Researcher: This site on an Actinomycetes thioesterase mixes oily and aromatic side chains with charges and exposed backbone. How does a 67-residue minibinder cover the greasy parts without stranding polar groups away from water?

The target is: MEKLPLVCFPHAGAGMLYYSKWKFAFGDGIDVRIARYPLREQRTNTPMPASLPLLARDIFTEMVDSFRGTFAIWGHSMGSNIAYEVAKLCQDRLDNPPLVFFSSGSAAPCDSRFKAVADLDTPEGLKQVLRDYGGLSEENLADADFMSYFAPIIAADLRLLGGYEESTFEQLRCPVVLMEGRDDRVVTDRWQRYTEHPVETTEFDGGHFFVEERRPEMAALMESKIQLLWQRKAASAR

The starting binder is: FKADFEKLDRAVKDPKISRLSHYLVMLDLMMEVDKYGIKPSDEQEDIIMRGFEKLDELAPKLNKFGQ

Structure prediction before any mutation:
Amino acid sequence: MEKLPLVCFPHAGAGMLYYSKWKFAFGDGIDVRIARYPLREQRTNTPMPASLPLLARDIFTEMVDSFRGTFAIWGHSMGSNIAYEVAKLCQDRLDNPPLVFFSSGSAAPCDSRFKAVADLDTPEGLKQVLRDYGGLSEENLADADFMSYFAPIIAADLRLLGGYEESTFEQLRCPVVLMEGRDDRVVTDRWQRYTEHPVETTEFDGGHFFVEERRPEMAALMESKIQLLWQRKAASAR
Amino acid sequence: FKADFEKLDRAVKDPKISRLSHYLVMLDLMMEVDKYGIKPSDEQEDIIMRGFEKLDELAPKLNKFGQ
Repeated sequence: MEKLPLVCFPHAGAGMLYYSKWKFAFGDGIDVRIARYPLREQRTNTPMPASLPLLARDIFTEMVDSFRGTFAIWGHSMGSNIAYEVAKLCQDRLDNPPLVFFSSGSAAPCDSRFKAVADLDTPEGLKQVLRDYGGLSEENLADADFMSYFAPIIAADLRLLGGYEESTFEQLRCPVVLMEGRDDRVVTDRWQRYTEHPVETTEFDGGHFFVEERRPEMAALMESKIQLLWQRKAASAR
Repeated sequence: FKADFEKLDRAVKDPKISRLSHYLVMLDLMMEVDKYGIKPSDEQEDIIMRGFEKLDELAPKLNKFGQ
């Protein structure tokens, strides 16, 4: 009864809690493990690294045992950029690519710089970014305790995205599977540069956060793909 | 340990609990589940899922590529 780790990388402002409901979306063969970002949850007292590639290095070190055997990786939006940088470290330092790399709601790393340049150091600038990019409801924006807790976290994540340049271009030595919201405006065609495997794409009804509405269908797709590739890997190990 | 599930059950039923307080109750429980590899019973999972239903509007949902 060996379980395969699926290492999940949250979107900006989120963390382990929001993604932990995915632990209930898979069968017993998948062990959902969620990347733990600084400034929140278990890591409230850990400072944010200076760049997204340095954050990826921090997470790689913290979770290295998840990457020693056969594993799958999934990143949503910002999490896709971090997951790509972590997958490169798995290849370079462990000679162990993921079994499969899942990306949802993200352009390829070369297209992934956060485009808004609002003043994230002021409450007004941050609130405007959150309105413009659909981050929080007006009720949450008006809740002072909520904003005091989450605003520093969100601002730190957005600053990493705003400065993101991929560390060094490198192809992933595994299949890349894209999951996209039908109404999301993300252009994903340059993902094919990042793997020699044909990129597979599946569309789901919904926008950028289709992952909220389509959790069972996404989990079924990811689990089915993992099982197929895992069986192929086992058959090739002669 | 069962005390954290009891806190969650009370939080789910409290119509006056603040959004942040509900978040923190869920967070404490789920950090234990994650840290110790706890497999909740079906009843415990139901309570946890009701907690997530209440949380759905709290998660930041930033689309970094714009609306």

Modeller: It lays its second and third helices and its tail against the site. Every structure and binding effect we discuss is computed, not measured.

Researcher: What comes of Arg19 to Ala in the binder's second helix, with Phe65 to Ile in its tail?

Modeller: Predicted binding is stronger, making this candidate the incumbent. Position 19 trades a salt bridge to target Glu139 and a hydrogen bond to Asn140 for packing against Phe146. Position 65 moves from around target Ser106 to Gly134. The whole binder shifts too, so neither edit can take sole credit.

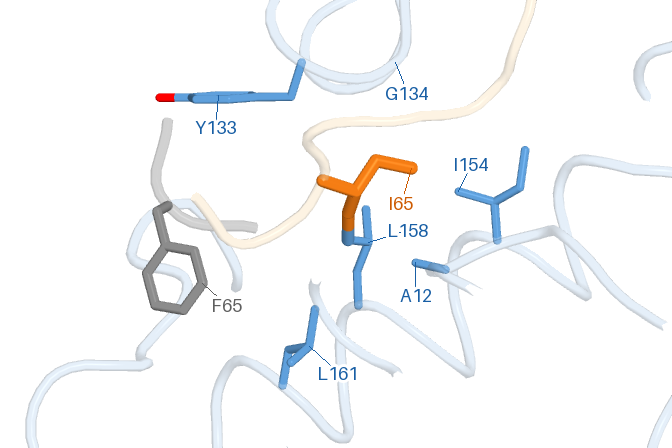
Phe65 to Ile, old binder overlaid on the new pose, with the old side chain gray, the new orange, and target residues including Gly134 and Ile154 blue. The close-ups each come from a single predicted structure, whose polar contacts are dashed; the text counts only contacts that most of the models share.

Researcher: And Phe52 to Tyr, in the third helix?

Modeller: Predicted binding is essentially unchanged, so the incumbent stays. Either ring lies against target Leu17 and Lys21. The hydroxyl adds a hydrogen bond to Leu17's backbone, perhaps only repaying the cost of leaving water.

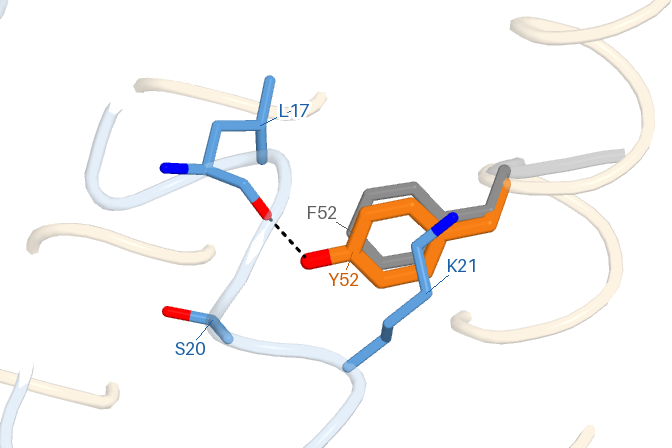
Phe52 to Tyr, with target Leu17, Ser20 and Lys21.

Researcher: What about Lys61 to Arg and Lys64 to Thr, in the tail?

Modeller: The candidate is about level with the incumbent and is not kept. Arg61 holds target Phe209 but lets go of Glu212, while position 64 swaps target His208 for Phe209.

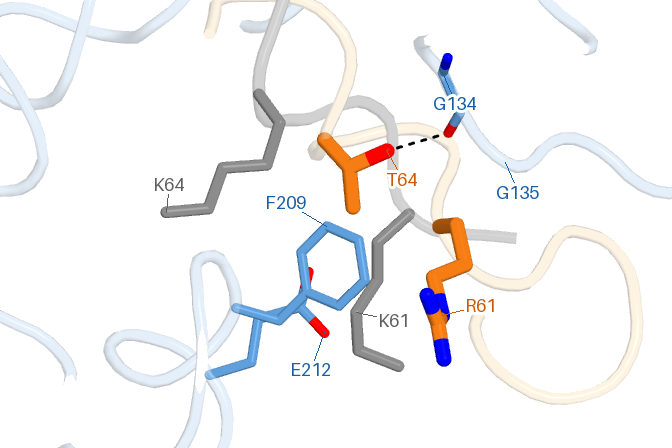
Lys61 to Arg and Lys64 to Thr, overlaid, with target Gly135, Phe209 and Glu212.

Researcher: Suppose Phe52 to Tyr comes with Glu45 to Ile, in the same helix?

Modeller: Again predicted binding hardly moves, and neither edit is retained. Tyr52 makes the same backbone bond, and Ile45 rests on target Phe24 as glutamate does. A greasier side chain seems to add little there.

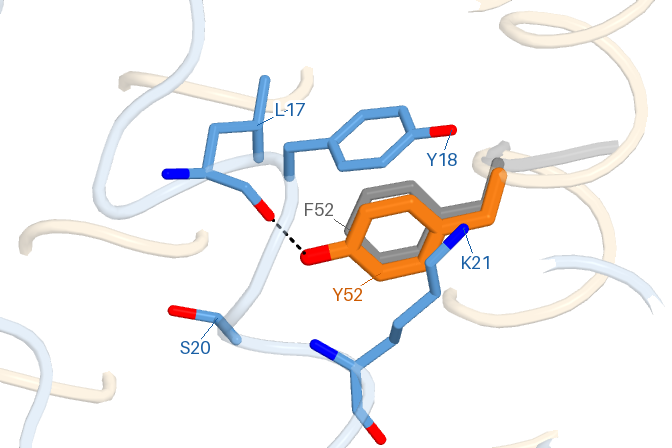
Phe52 to Tyr, with target Leu17, Tyr18, Ser20 and Lys21.

Researcher: And Phe52 to Tyr with Met26 to Phe, in the second helix?

Modeller: This candidate is superior by the score, and both edits carry forward. Phe26 takes over methionine's contact with target Leu17, while Tyr52 bonds to the backbones of target Leu17 and Lys21. Binder Leu20 also gains target Phe150. Since Tyr52 alone is neutral, Phe26 appears to matter, alone or in partnership with it; a rigid ring may cover Leu17 better than a flexible chain.

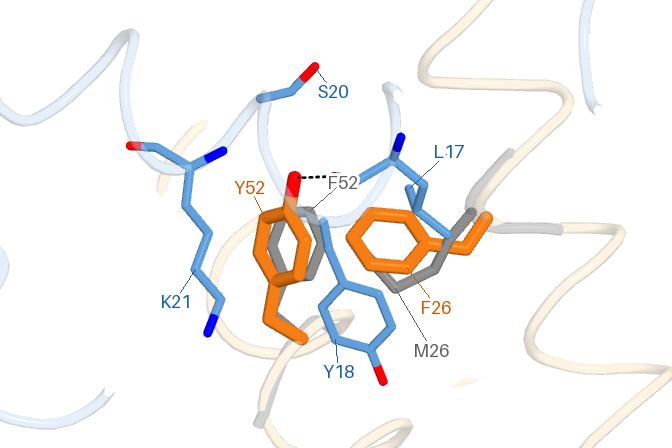
Phe52 to Tyr and Met26 to Phe, with target Leu17, Tyr18 and Lys21.

Researcher: How do Asp56 to Val, in the third helix, and Ile65 to Thr fare?

Modeller: Predicted binding is weaker, so both are dropped. Position 56 only grazes the target either way. Thr65 gives up isoleucine's packing against target Leu136 and Ile154 and bonds through its backbone to Ser77. Losing that oily contact is a plausible cause, though the binder also repositions.

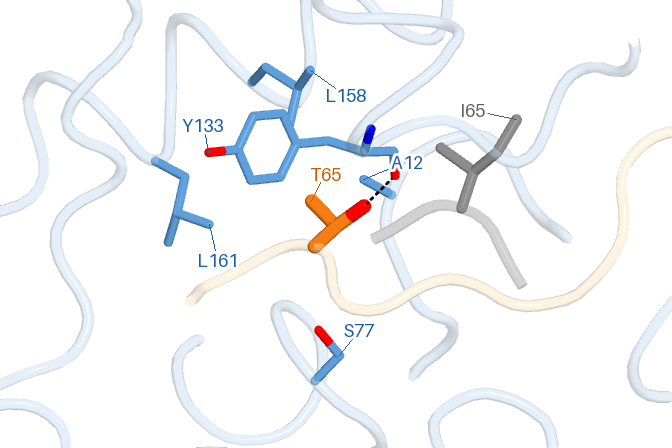
Ile65 to Thr, overlaid, with target Ala12, Ser77 and Tyr133.

Researcher: What does Leu55 to Met do in the third helix?

Modeller: It roughly ties the incumbent, which stands. Leucine touches target Tyr18, whereas methionine finds no lasting partner, and binder Leu20 loses target Phe146 and Phe150. The contacts do not explain why this costs so little.

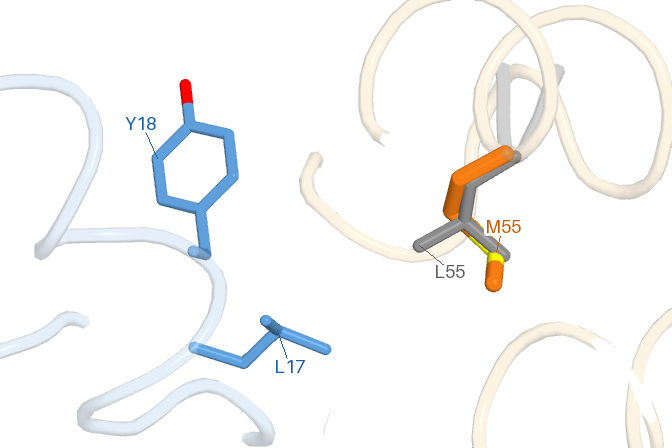
Leu55 to Met, with target Leu17 and Tyr18.

Researcher: And Leu27 to Val with Asp34 to Tyr, in the second helix?

Modeller: The pair is inferior by the score and is set aside. Val27 keeps leucine's partners, target Leu17 and Glu41. Tyr34 merely leans on target Lys23, where aspartate forms a salt bridge. The missing charge pair may be responsible, but the shorter valine could contribute.

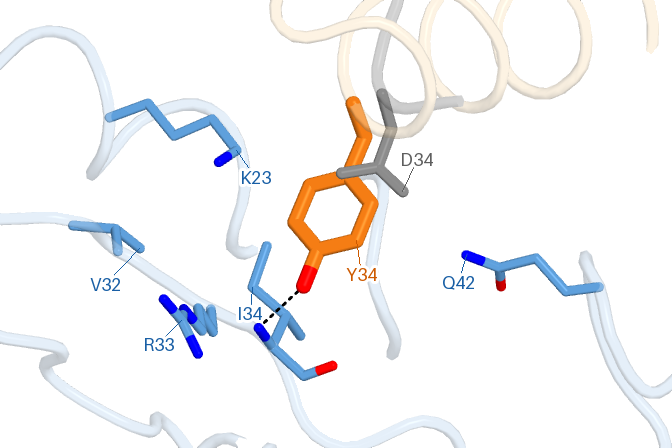
Asp34 to Tyr, with target Lys23, Arg33 and Gln42.

Researcher: What about Tyr23 to Leu, in that same helix?

Modeller: Predicted binding weakens, so tyrosine stays. Leucine still meets target Tyr149 and Phe150 but no longer reaches Leu17, and binder Leu20 loses Phe150. The longer aromatic side chain apparently bridges two hydrophobic patches that leucine cannot span.

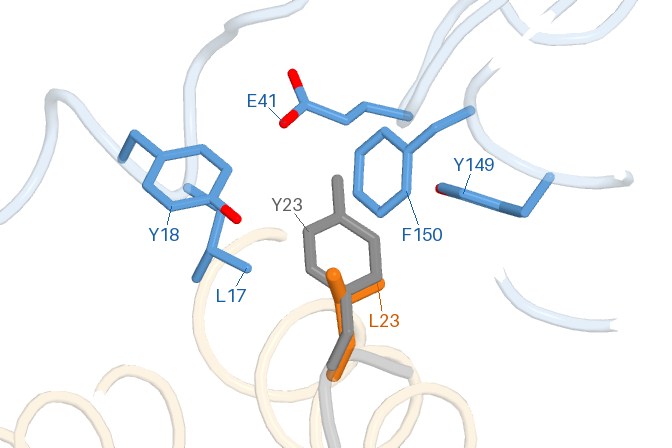
Tyr23 to Leu, with target Leu17, Tyr149 and Phe150.

Researcher: And Lys61 to Gly, in the tail?

Modeller: Stronger predicted binding makes this the new incumbent. Lysine lies against target Gly135, while glycine only brushes that loop. Elsewhere, binder Leu58 and Asn63 gain hydrogen bonds to target Asn140 and His11 respectively, and binder Ile65 trades target Leu136 for Ala12, though some other contacts go. Glycine's flexible backbone may let the tail settle more comfortably.

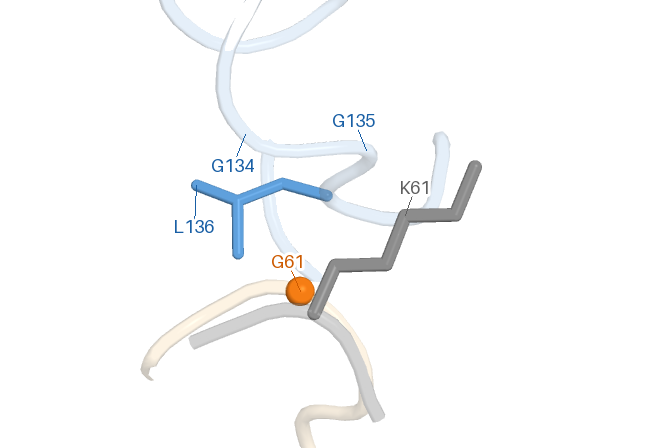
Lys61 to Gly, with target Gly134, Gly135 and Leu136.

Researcher: What follows from Leu58 to Asp, at the end of the third helix?

Modeller: There is no real difference by the score, and leucine remains. Both residues bond to target Asn140 through their backbone, which may be why the side chain matters little.

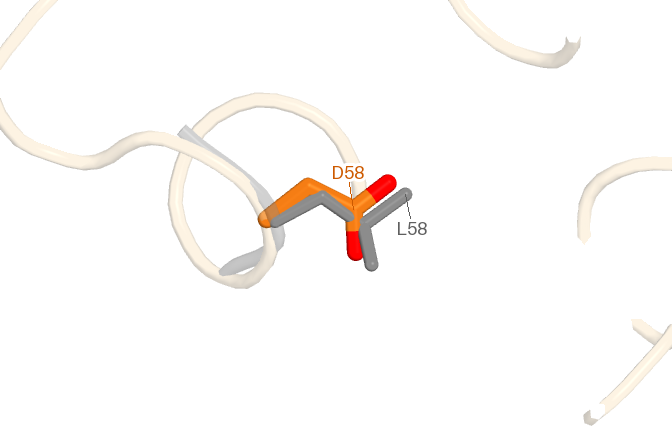
Leu58 to Asp, with no target residue near enough to draw.

Researcher: How about Tyr52 to Lys, with Leu62 to Ile in the tail?

Modeller: Predicted binding is far weaker, and the incumbent holds. Lys52 gains target Tyr18 and a salt bridge to Glu212, but loses Leu17 and tyrosine's bonds to the target backbone. Ile62 keeps target Tyr18 and Phe150 while exchanging Phe146 for Leu136. The new charge pair seems unable to offset these losses, though either edit could be at fault.

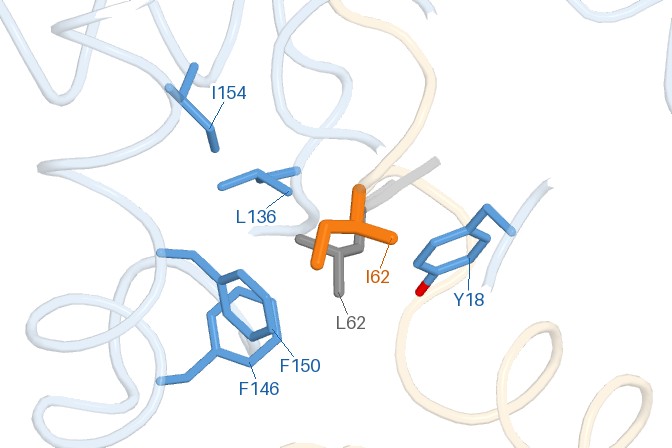
Leu62 to Ile, with target Tyr18, Leu136, Phe146 and Phe150.

Researcher: And Ala59 to Ser with Leu62 to Ala, both in the tail?

Modeller: That candidate is inferior by the score and goes no further. Ser59 preserves the contact with target Phe146, but Ala62 reaches only Tyr18, leaving Phe146 and Phe150. Alanine is probably too small for that aromatic cluster, although its effect is not isolated.

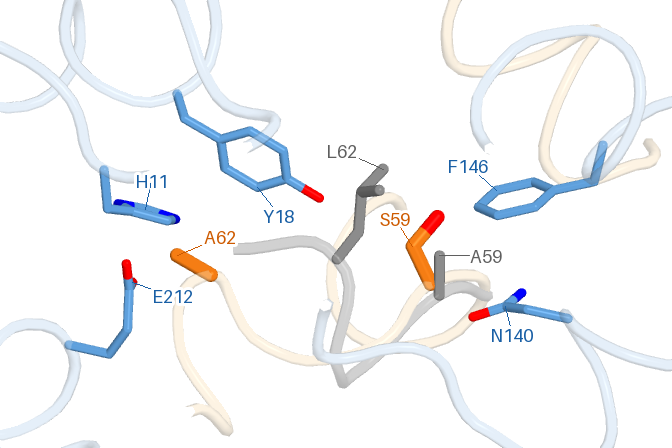
Leu62 to Ala and Ala59 to Ser, overlaid, with target Tyr18, Asn140 and Phe146.

Researcher: What of Leu20 to Gly, in the second helix, with Glu45 to Val?

Modeller: They give weaker predicted binding and are discarded. Val45 still sits on target Phe24. Leu20 covers target Asp145, Phe146, Tyr149 and Phe150, whereas glycine scarcely reaches Phe146. Glycine also tends to loosen helices, making it the likelier cause.

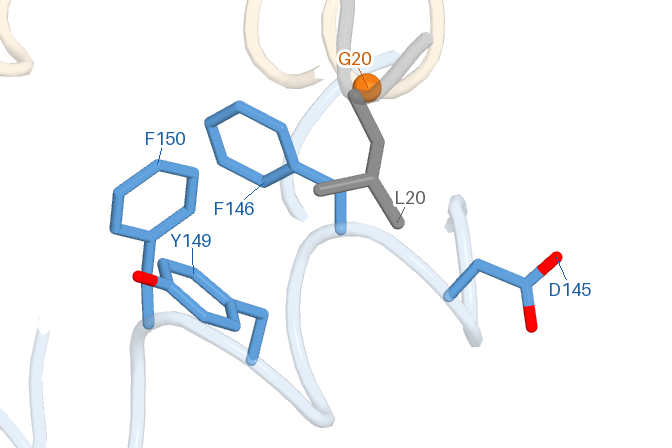
Leu20 to Gly, with target Asp145, Phe146, Tyr149 and Phe150.

Researcher: Suppose Tyr52 to Lys is paired with Gly66 to Tyr, in the tail?

Modeller: By the score it is inferior, so neither carries forward. Tyr66 keeps the backbone bond to target Tyr133 and adds packing against Tyr133, His208 and Phe209. Lys52 again abandons target Leu17 for Glu212, and binder Glu45 and Ile48 come off target Phe24. Both candidates with Lys52 suffer, which suggests the ring matters there.

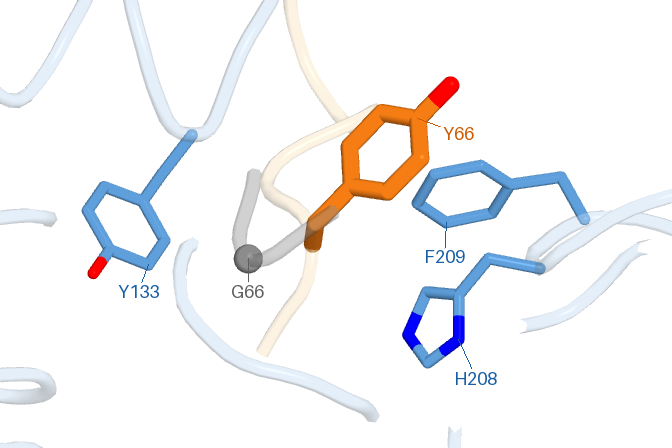
Gly66 to Tyr, with target Tyr133, His208 and Phe209.

Researcher: And Leu62 to Ile with its neighbour, Asn63 to Ile?

Modeller: Predicted binding is weaker, leaving the incumbent in place. Ile62 has no stable contact here, where leucine meets the aromatic cluster. Asn63 hydrogen-bonds to target His11 and Glu212, but the nonpolar Ile63 only skims His11 and Phe209. Either loss could explain the result.

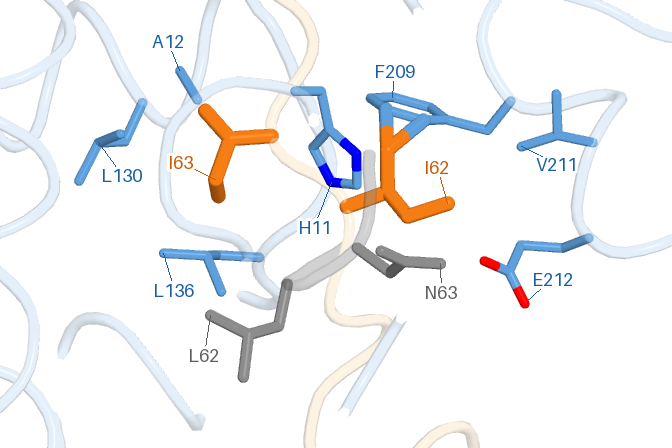
Asn63 to Ile and Leu62 to Ile, overlaid, with target His11, Phe209 and Glu212.

Researcher: Which design ranks highest overall?

Modeller: The incumbent carrying Arg19 to Ala, Met26 to Phe, Phe52 to Tyr, Lys61 to Gly and Phe65 to Ile. Its predicted binding is far stronger than the starting binder's, and its interface is modelled with confidence.

Its sequence is: FKADFEKLDRAVKDPKISALSHYLVFLDLMMEVDKYGIKPSDEQEDIIMRGYEKLDELAPGLNKIGQ

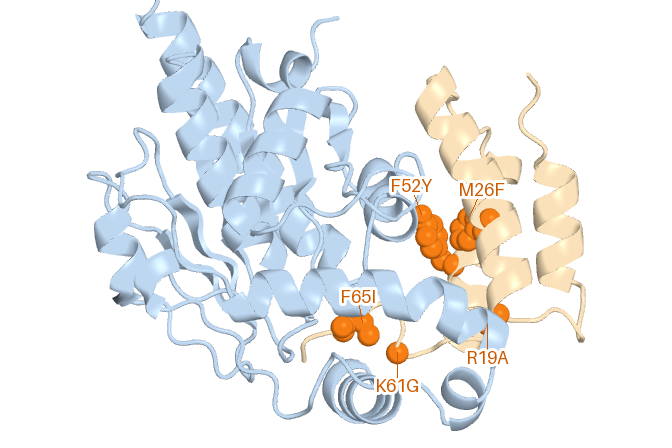
The final complex, target pale blue and binder pale orange, with side chains that differ from the start as orange spheres.

Researcher: So what does this target want from a binder?

Modeller: The predictions favor hydrophobic cover over two patches. Around target Leu17, they favor rings at binder positions 26 and 52. Around target Phe146, Tyr149 and Phe150, they favor leucines at binder positions 20 and 62, with binder Tyr23 spanning both patches.

In the binder's tail, they favor flexible Gly61 and nonpolar Ile65. Polar partners complete the fit: binder Asp34 for target Lys23, and binder Asn63 for target His11 and Glu212.

They disfavor shrinking the binder's anchors at 20, 23 and 62, placing lysine at 52, or removing those polar partners, while positions 45, 55 and 58 look more tolerant. The preferences at 23 and 61 rest on single edits; most others are inferred from pairs and are less certain.